# Designing a minibinder for RadC

The target is the DNA repair protein RadC, from metagenomes, possibly a single domain of it.

Target sequence: MEHEVFAVLFLDSQLQLIEYQEMFRGTLASAAVPPREVVKEALKLNAGAIIMAHNHPSGTAEPSSSDCNLTTQIKDALGLIDVRVLDHIVVAGDRTTSFVERGLL

Starting binder: MRSPAARRIVEIIDSRLGGRDVISLREVEEVFREPEVRRITRRDLVEGYFEASEEGSKNAKGLYLFALAALRREERRR

Every structure and every change in binding described here is a computed prediction, not a measurement.

## V22F, L65N, R72I and R73K

Do these binder substitutions compromise recognition of the target?

Result: Yes, predicted recognition falls far below that of the template, the best design so far and initially the starting binder. The mutant has no reliable placement. On helix 4, L65 ordinarily rests against target Y20 and A53, while R72 hydrogen-bonds to target T96 and forms a salt bridge with E101. Losing either could matter, but neither is tested alone.

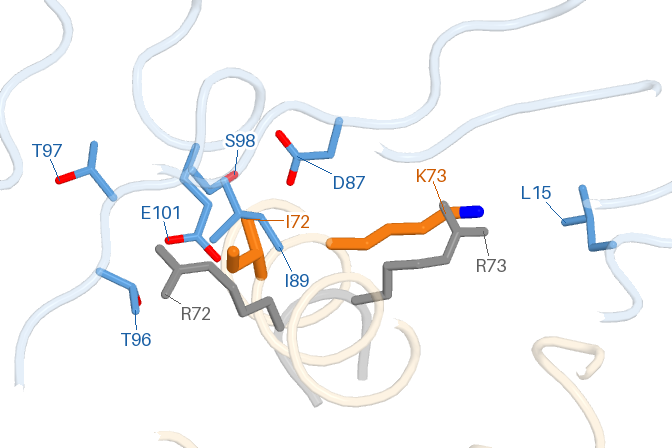
R72I and R73K overlaid on the template's pose near target T96, S98 and E101, with old side chains gray, new ones orange and target residues blue. These views use one predicted model apiece and draw its polar contacts as dashes; a bond that most other predictions lack is treated as absent in the text.

## S24T and L63F

How does this pair look for binding?

Result: Very poor; predicted binding deteriorates sharply, and the pose is uncertain. In the template, loop residue S24 lies against target Q16, and L63 on helix 4 grazes target L17. Both replacements add bulk, so crowding at either is possible.

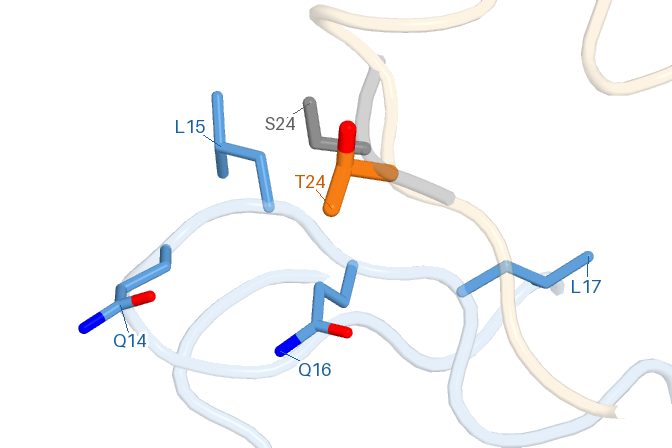
S24T beside target Q14, L15, Q16 and L17.

## R73Y

Evaluate R73Y: better binder, worse binder, or equivalent?

Result: Worse binder, by prediction. R73 on helix 4 brushes target L15 and L86, whereas tyrosine finds no lasting partner. Binder L25 also loses target I51, and binder R76 loses its salt bridge to E101, suggesting a disturbance beyond the substituted site.

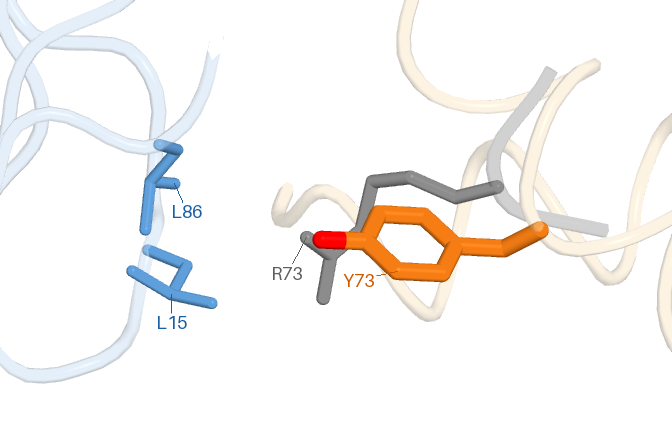
R73Y with target L15 and L86.

## F66Y

Is binding to the target preserved in the F66Y mutant?

Result: No, it is predicted to be greatly reduced, with no dependable pose. F66 on helix 4 sits against target L9, L11 and L17. Tyrosine adds only a hydroxyl, but these leucine side chains offer it no hydrogen bond and perhaps no room.

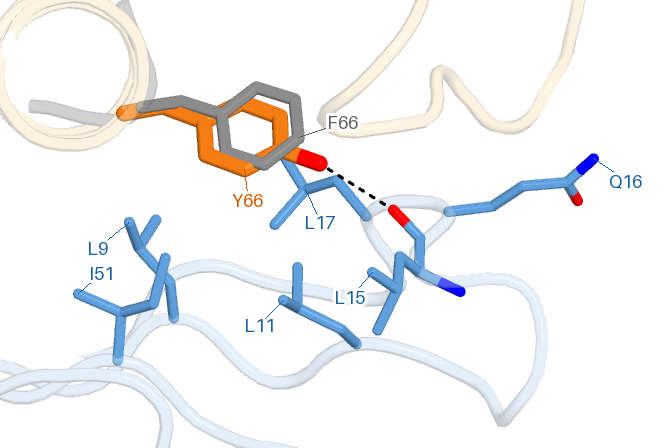
F66Y among target L9, L11, L17 and I51.

## K61Y

Does K61Y compromise recognition?

Result: Yes, severely in the prediction, which leaves the docking unresolved. K61 on helix 4 lies along target Y20 and pairs with E22. Tyrosine removes a like charge near target R25 but forfeits the salt bridge, which is probably worth more.

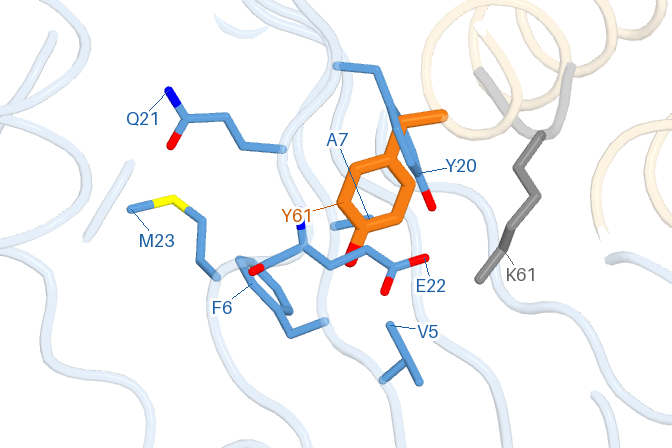
K61Y overlaid on the template's pose near target Y20 and E22.

## R42Q and L68K

How do these substitutions look for binding?

Result: Very poor; modelled binding drops steeply, and no convincing complex emerges. R42 on helix 3 normally forms a salt bridge with target E101, and L68 on helix 4 contacts target T96. Neutralizing the first or putting a charge at the second could each be responsible.

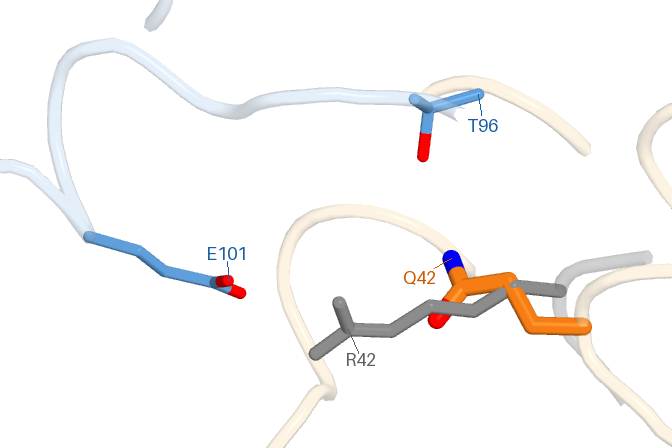
R42Q overlaid on the template's pose near target T96 and E101.

## L25Q

Is L25Q a better binder, a worse one, or equivalent?

Result: A far worse predicted binder, without a settled pose. L25 on helix 2 makes a backbone hydrogen bond to target L15 and nestles against L15 and I51. Glutamine has the same backbone, so the likely problem is a polar amide on a hydrophobic surface.

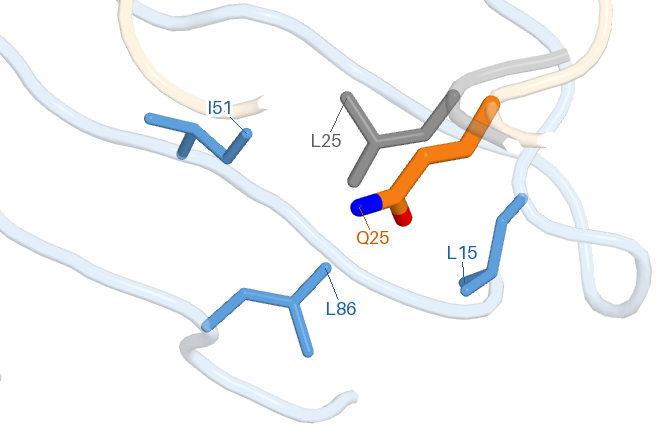
L25Q near target L15, I51 and L86.

## Y49A

Is binding preserved with Y49A?

Result: No, computed binding falls drastically and the placement becomes unreliable. Y49 on helix 3 only skims target Y20, too little to explain the loss. Its ring may help support the binder's own fold.

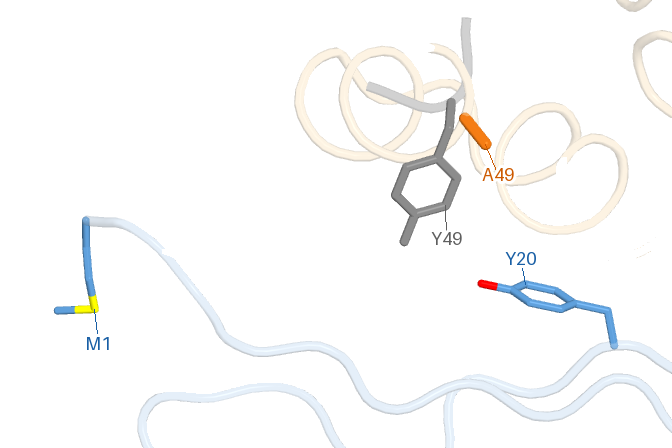
Y49A with target M1 and Y20.

## V22H

Does V22H compromise recognition?

Result: No, predicted recognition improves, and this mutant becomes the template. Both valine and histidine lie against target Q16 from the binder's loop. A polar ring may suit a glutamine neighbor better, though the unchanged contacts do not establish why.

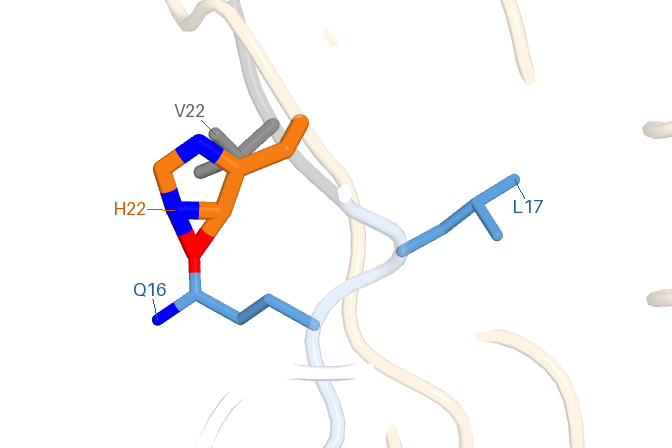
V22H beside target Q16 and L17.

## S24Y, F66W, R72T and R73L

How does this combination look for binding?

Result: Very poor; expected binding collapses, with no trustworthy pose. Tryptophan may be too large for the target leucines around binder F66, and threonine cannot reproduce R72's salt bridge to target E101. The other substitutions may also contribute.

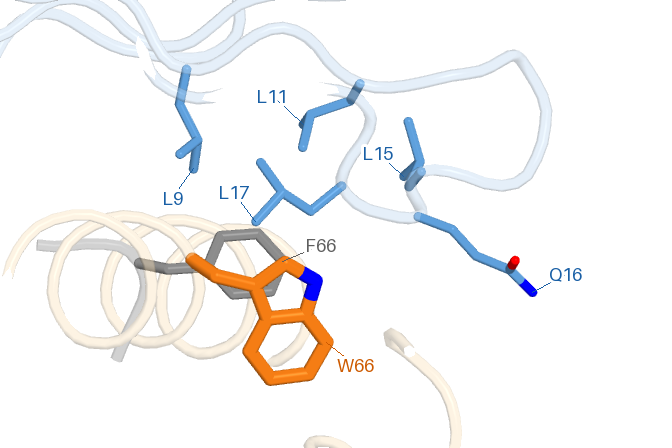
F66W among target L9, L11, L15 and L17.

## S24D, K61F, G62A and F66R

Evaluate this mutant: better, worse, or equivalent?

Result: Far worse in the prediction, and its position on the target is undetermined. F66R puts a charge where the template meets target leucines, while K61F removes the salt bridge to target E22. These are plausible causes, but they obscure any effect of S24D or G62A.

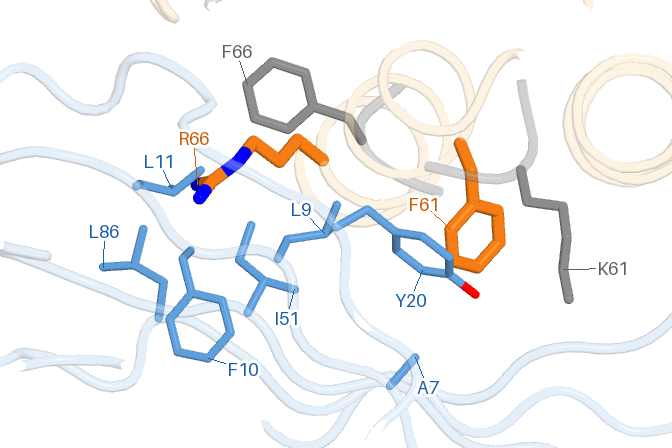
K61F and F66R overlaid on the template's pose near target L9, L11, Y20 and I51.

## F66L and A69W

Is binding preserved with F66L and A69W?

Result: No, predicted binding is much reduced. On helix 4, W69 extends alanine's contact with target I51 to L86, D87 and I89. However, L66 only grazes target L9 and L17, and binder L25 loses I51. The tryptophan may crowd its neighbors, or leucine may underfill the phenylalanine's site.

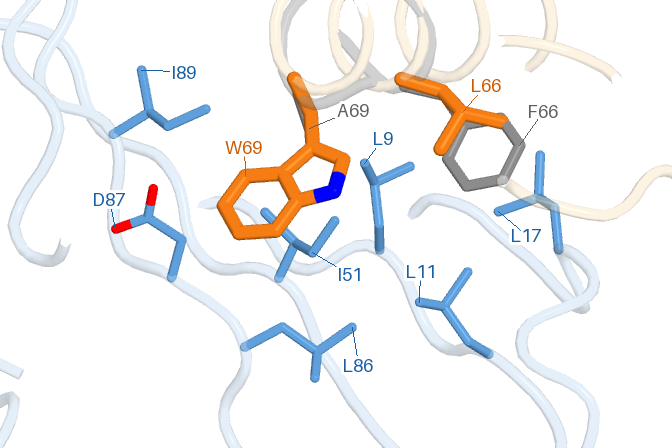
F66L and A69W near target L9, L17, I51, L86 and I89.

## F66Y and R72K

Do these conservative substitutions compromise recognition?

Result: Yes, modelled recognition is badly compromised, with no credible docking. Lysine retains the charge that R72 presents to target E101, though it has fewer hydrogen-bonding options. Because F66Y alone already causes a large loss, this mutant says little about lysine.

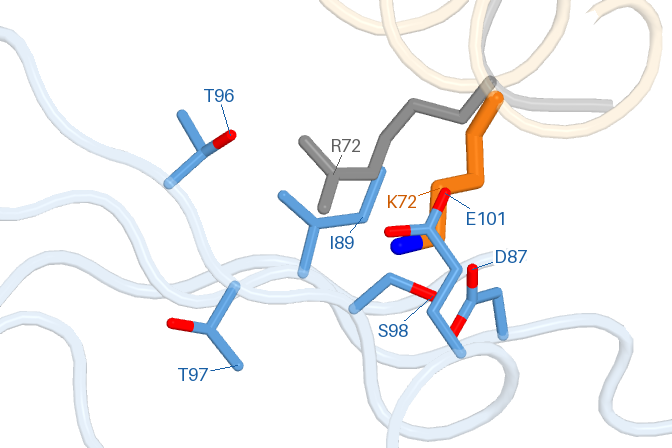
R72K overlaid on the template's pose near target D87, T96, S98 and E101.

## R42Y, L63Y, R72N and R76S

How does this set look for binding?

Result: Very poor; predicted binding plunges and the pose is in doubt. Binder R42, R72 and R76 all form salt bridges with target E101 in the template. Removing them together plausibly strips that region of its attraction, although L63Y could add to the damage.

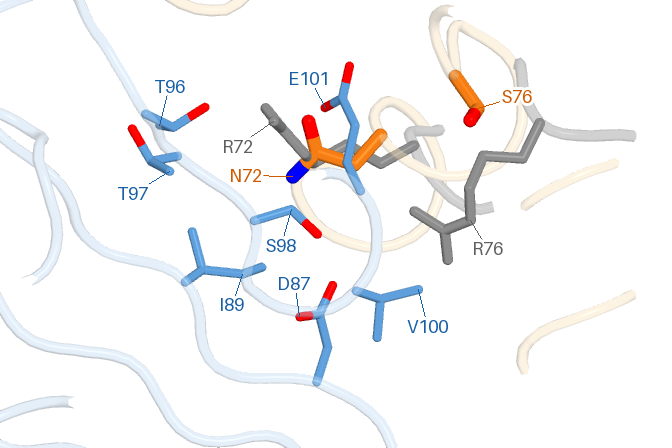
R72N and R76S near target D87, S98, V100 and E101.

## A60L

Does A60L make a better, worse or equivalent binder?

Result: A better predicted binder, and the substitution joins the template. Neither side chain at this helix 4 position keeps contact with the target. The contacts offer no explanation; leucine might steady the binder internally.

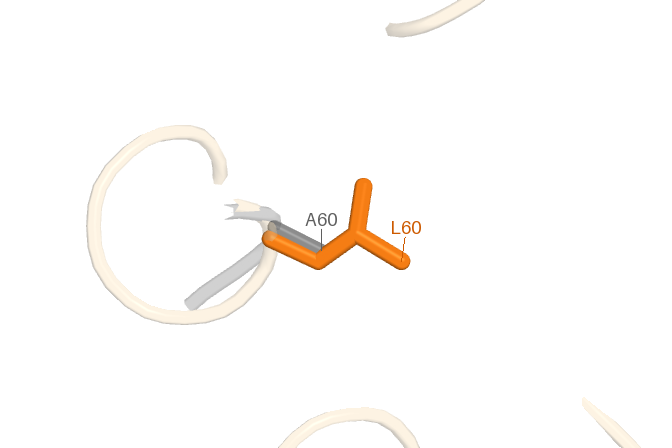
A60L, with no target residue close enough to be drawn.

## G62A and R76A

Is binding preserved with G62A and R76A?

Result: Preserved and improved, by prediction, so both are carried forward. On helix 4, A62 rests on target Y20, which glycine only skimmed, and alanine generally favors helices. A76 gives up target V100 and the E101 salt bridge, so that bridge appears dispensable here.

The interface also shifts. On helix 3, R42 and V46 gain target T96, and Y49 gains V91. Meanwhile, binder K61 loses its packing against target Y20, and binder L68 and R72 loosen from T96. Neither substitution can take sole credit.

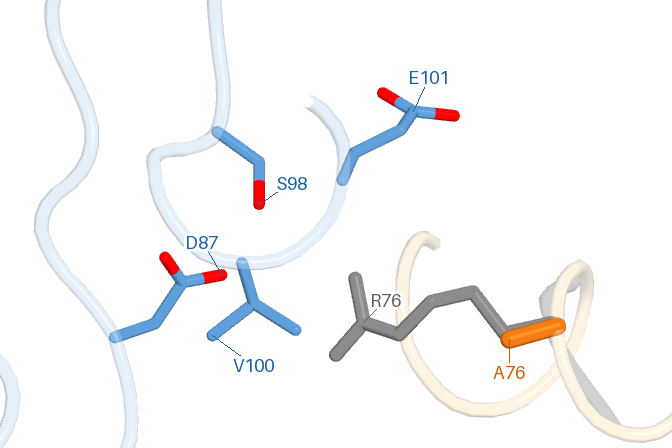
R76A near target D87, S98, V100 and E101.

## S57D

Does S57D compromise recognition?

Result: Yes, predicted recognition declines. This loop position stays clear of the target with either residue. Binder H22 gains a hydrogen bond to the target L17 backbone and binder V46 reaches V91, but binder K61 approaches the like-charged target R25. That repulsion may contribute, though the cause is unclear.

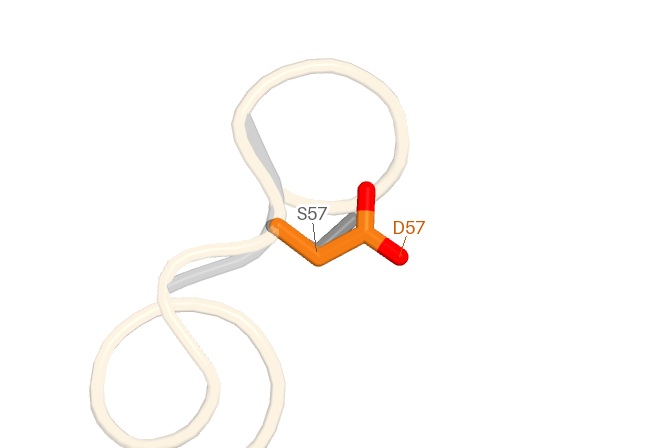
S57D, with no target residue near enough to be shown.

## V28L

How does V28L look for binding?

Result: Poor; computed binding deteriorates. Position 28 on helix 2 has no persistent target contact before or after. Binder H22 again gains its hydrogen bond to target L17, and binder V46 gains V91, so the contacts do not account for the decline.

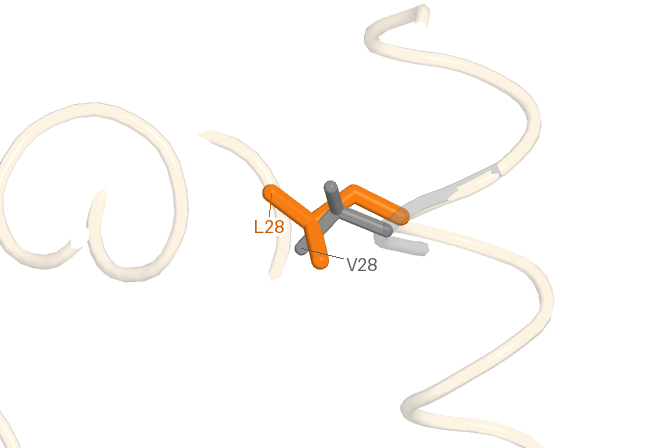
V28L, with no target residue within drawing range.

## I9L, D14E, V28L and L68M

Evaluate this combination: better binder, worse binder, or equivalent?

Result: Better binder, as modelled, and all are kept. Binder positions 9 and 14 on helix 1, like 28, lie away from the target. Flexible M68 settles against target I89, V91 and T96, which leucine only brushed. Binder H22 gains target I18 and the L17 hydrogen bond, and binder V46 gains V91. Binder L25 loses target I51, and binder F50 loses N55 and G93.

Methionine's closer fit is an attractive explanation, but it is not tested alone. V28L, unfavorable by itself, is at least tolerated in this company.

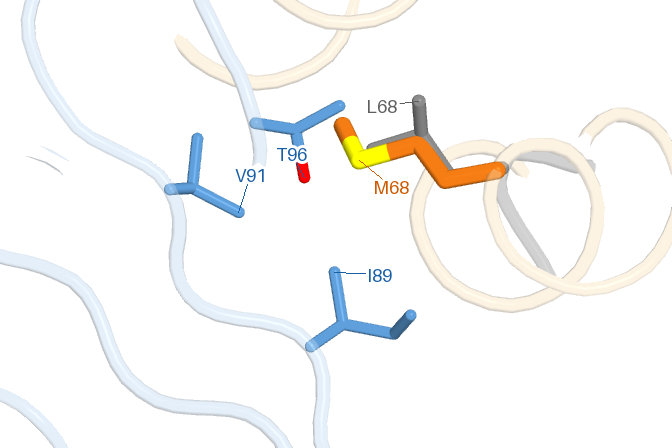
L68M against target I89, V91 and T96.

## What RadC wants from a binder

The best design carries I9L, D14E, V22H, V28L, A60L, G62A, L68M and R76A. It is predicted to bind far better than the starting binder, with a confidently modelled interface.

Final binder: MRSPAARRLVEIIESRLGGRDHISLRELEEVFREPEVRRITRRDLVEGYFEASEEGSKNLKALYLFAMAALRREEARR

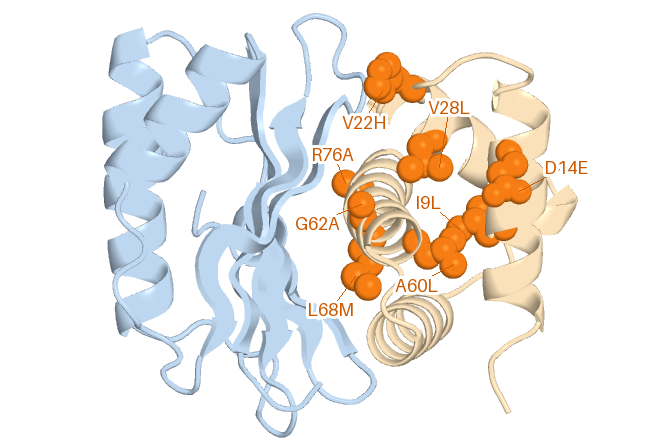
The final complex, with the target pale blue, the binder pale orange and side chains that differ from the start as orange spheres.

The predictions favor a hydrophobic center on helix 4. Phenylalanine at binder position 66 meets target L9, L11, L17 and I51. Around it, small A62 and nonpolar L65 cover target Y20, while M68 and A69 meet I89. Helix 3 adds V46, Y49 and F50 against target V91.

Alongside, the modelled binder holds target L15 and L17 through backbone hydrogen bonds from H22, I23 and L25, with histidine preferred to valine at 22 and leucine to glutamine at 25. Positive side chains complete the rim: binder K61 pairs with target E22, R42 with E101, R43 with D94, and R72 with D87.

The predictions argue against polar groups at binder positions 25 and 66, tyrosine at 61 or 73, trimming Y49, and removing the arginines around target E101 together, although R76 can be spared. Extra contacts alone do not ensure better predicted binding, and positions away from the interface can move it in either direction.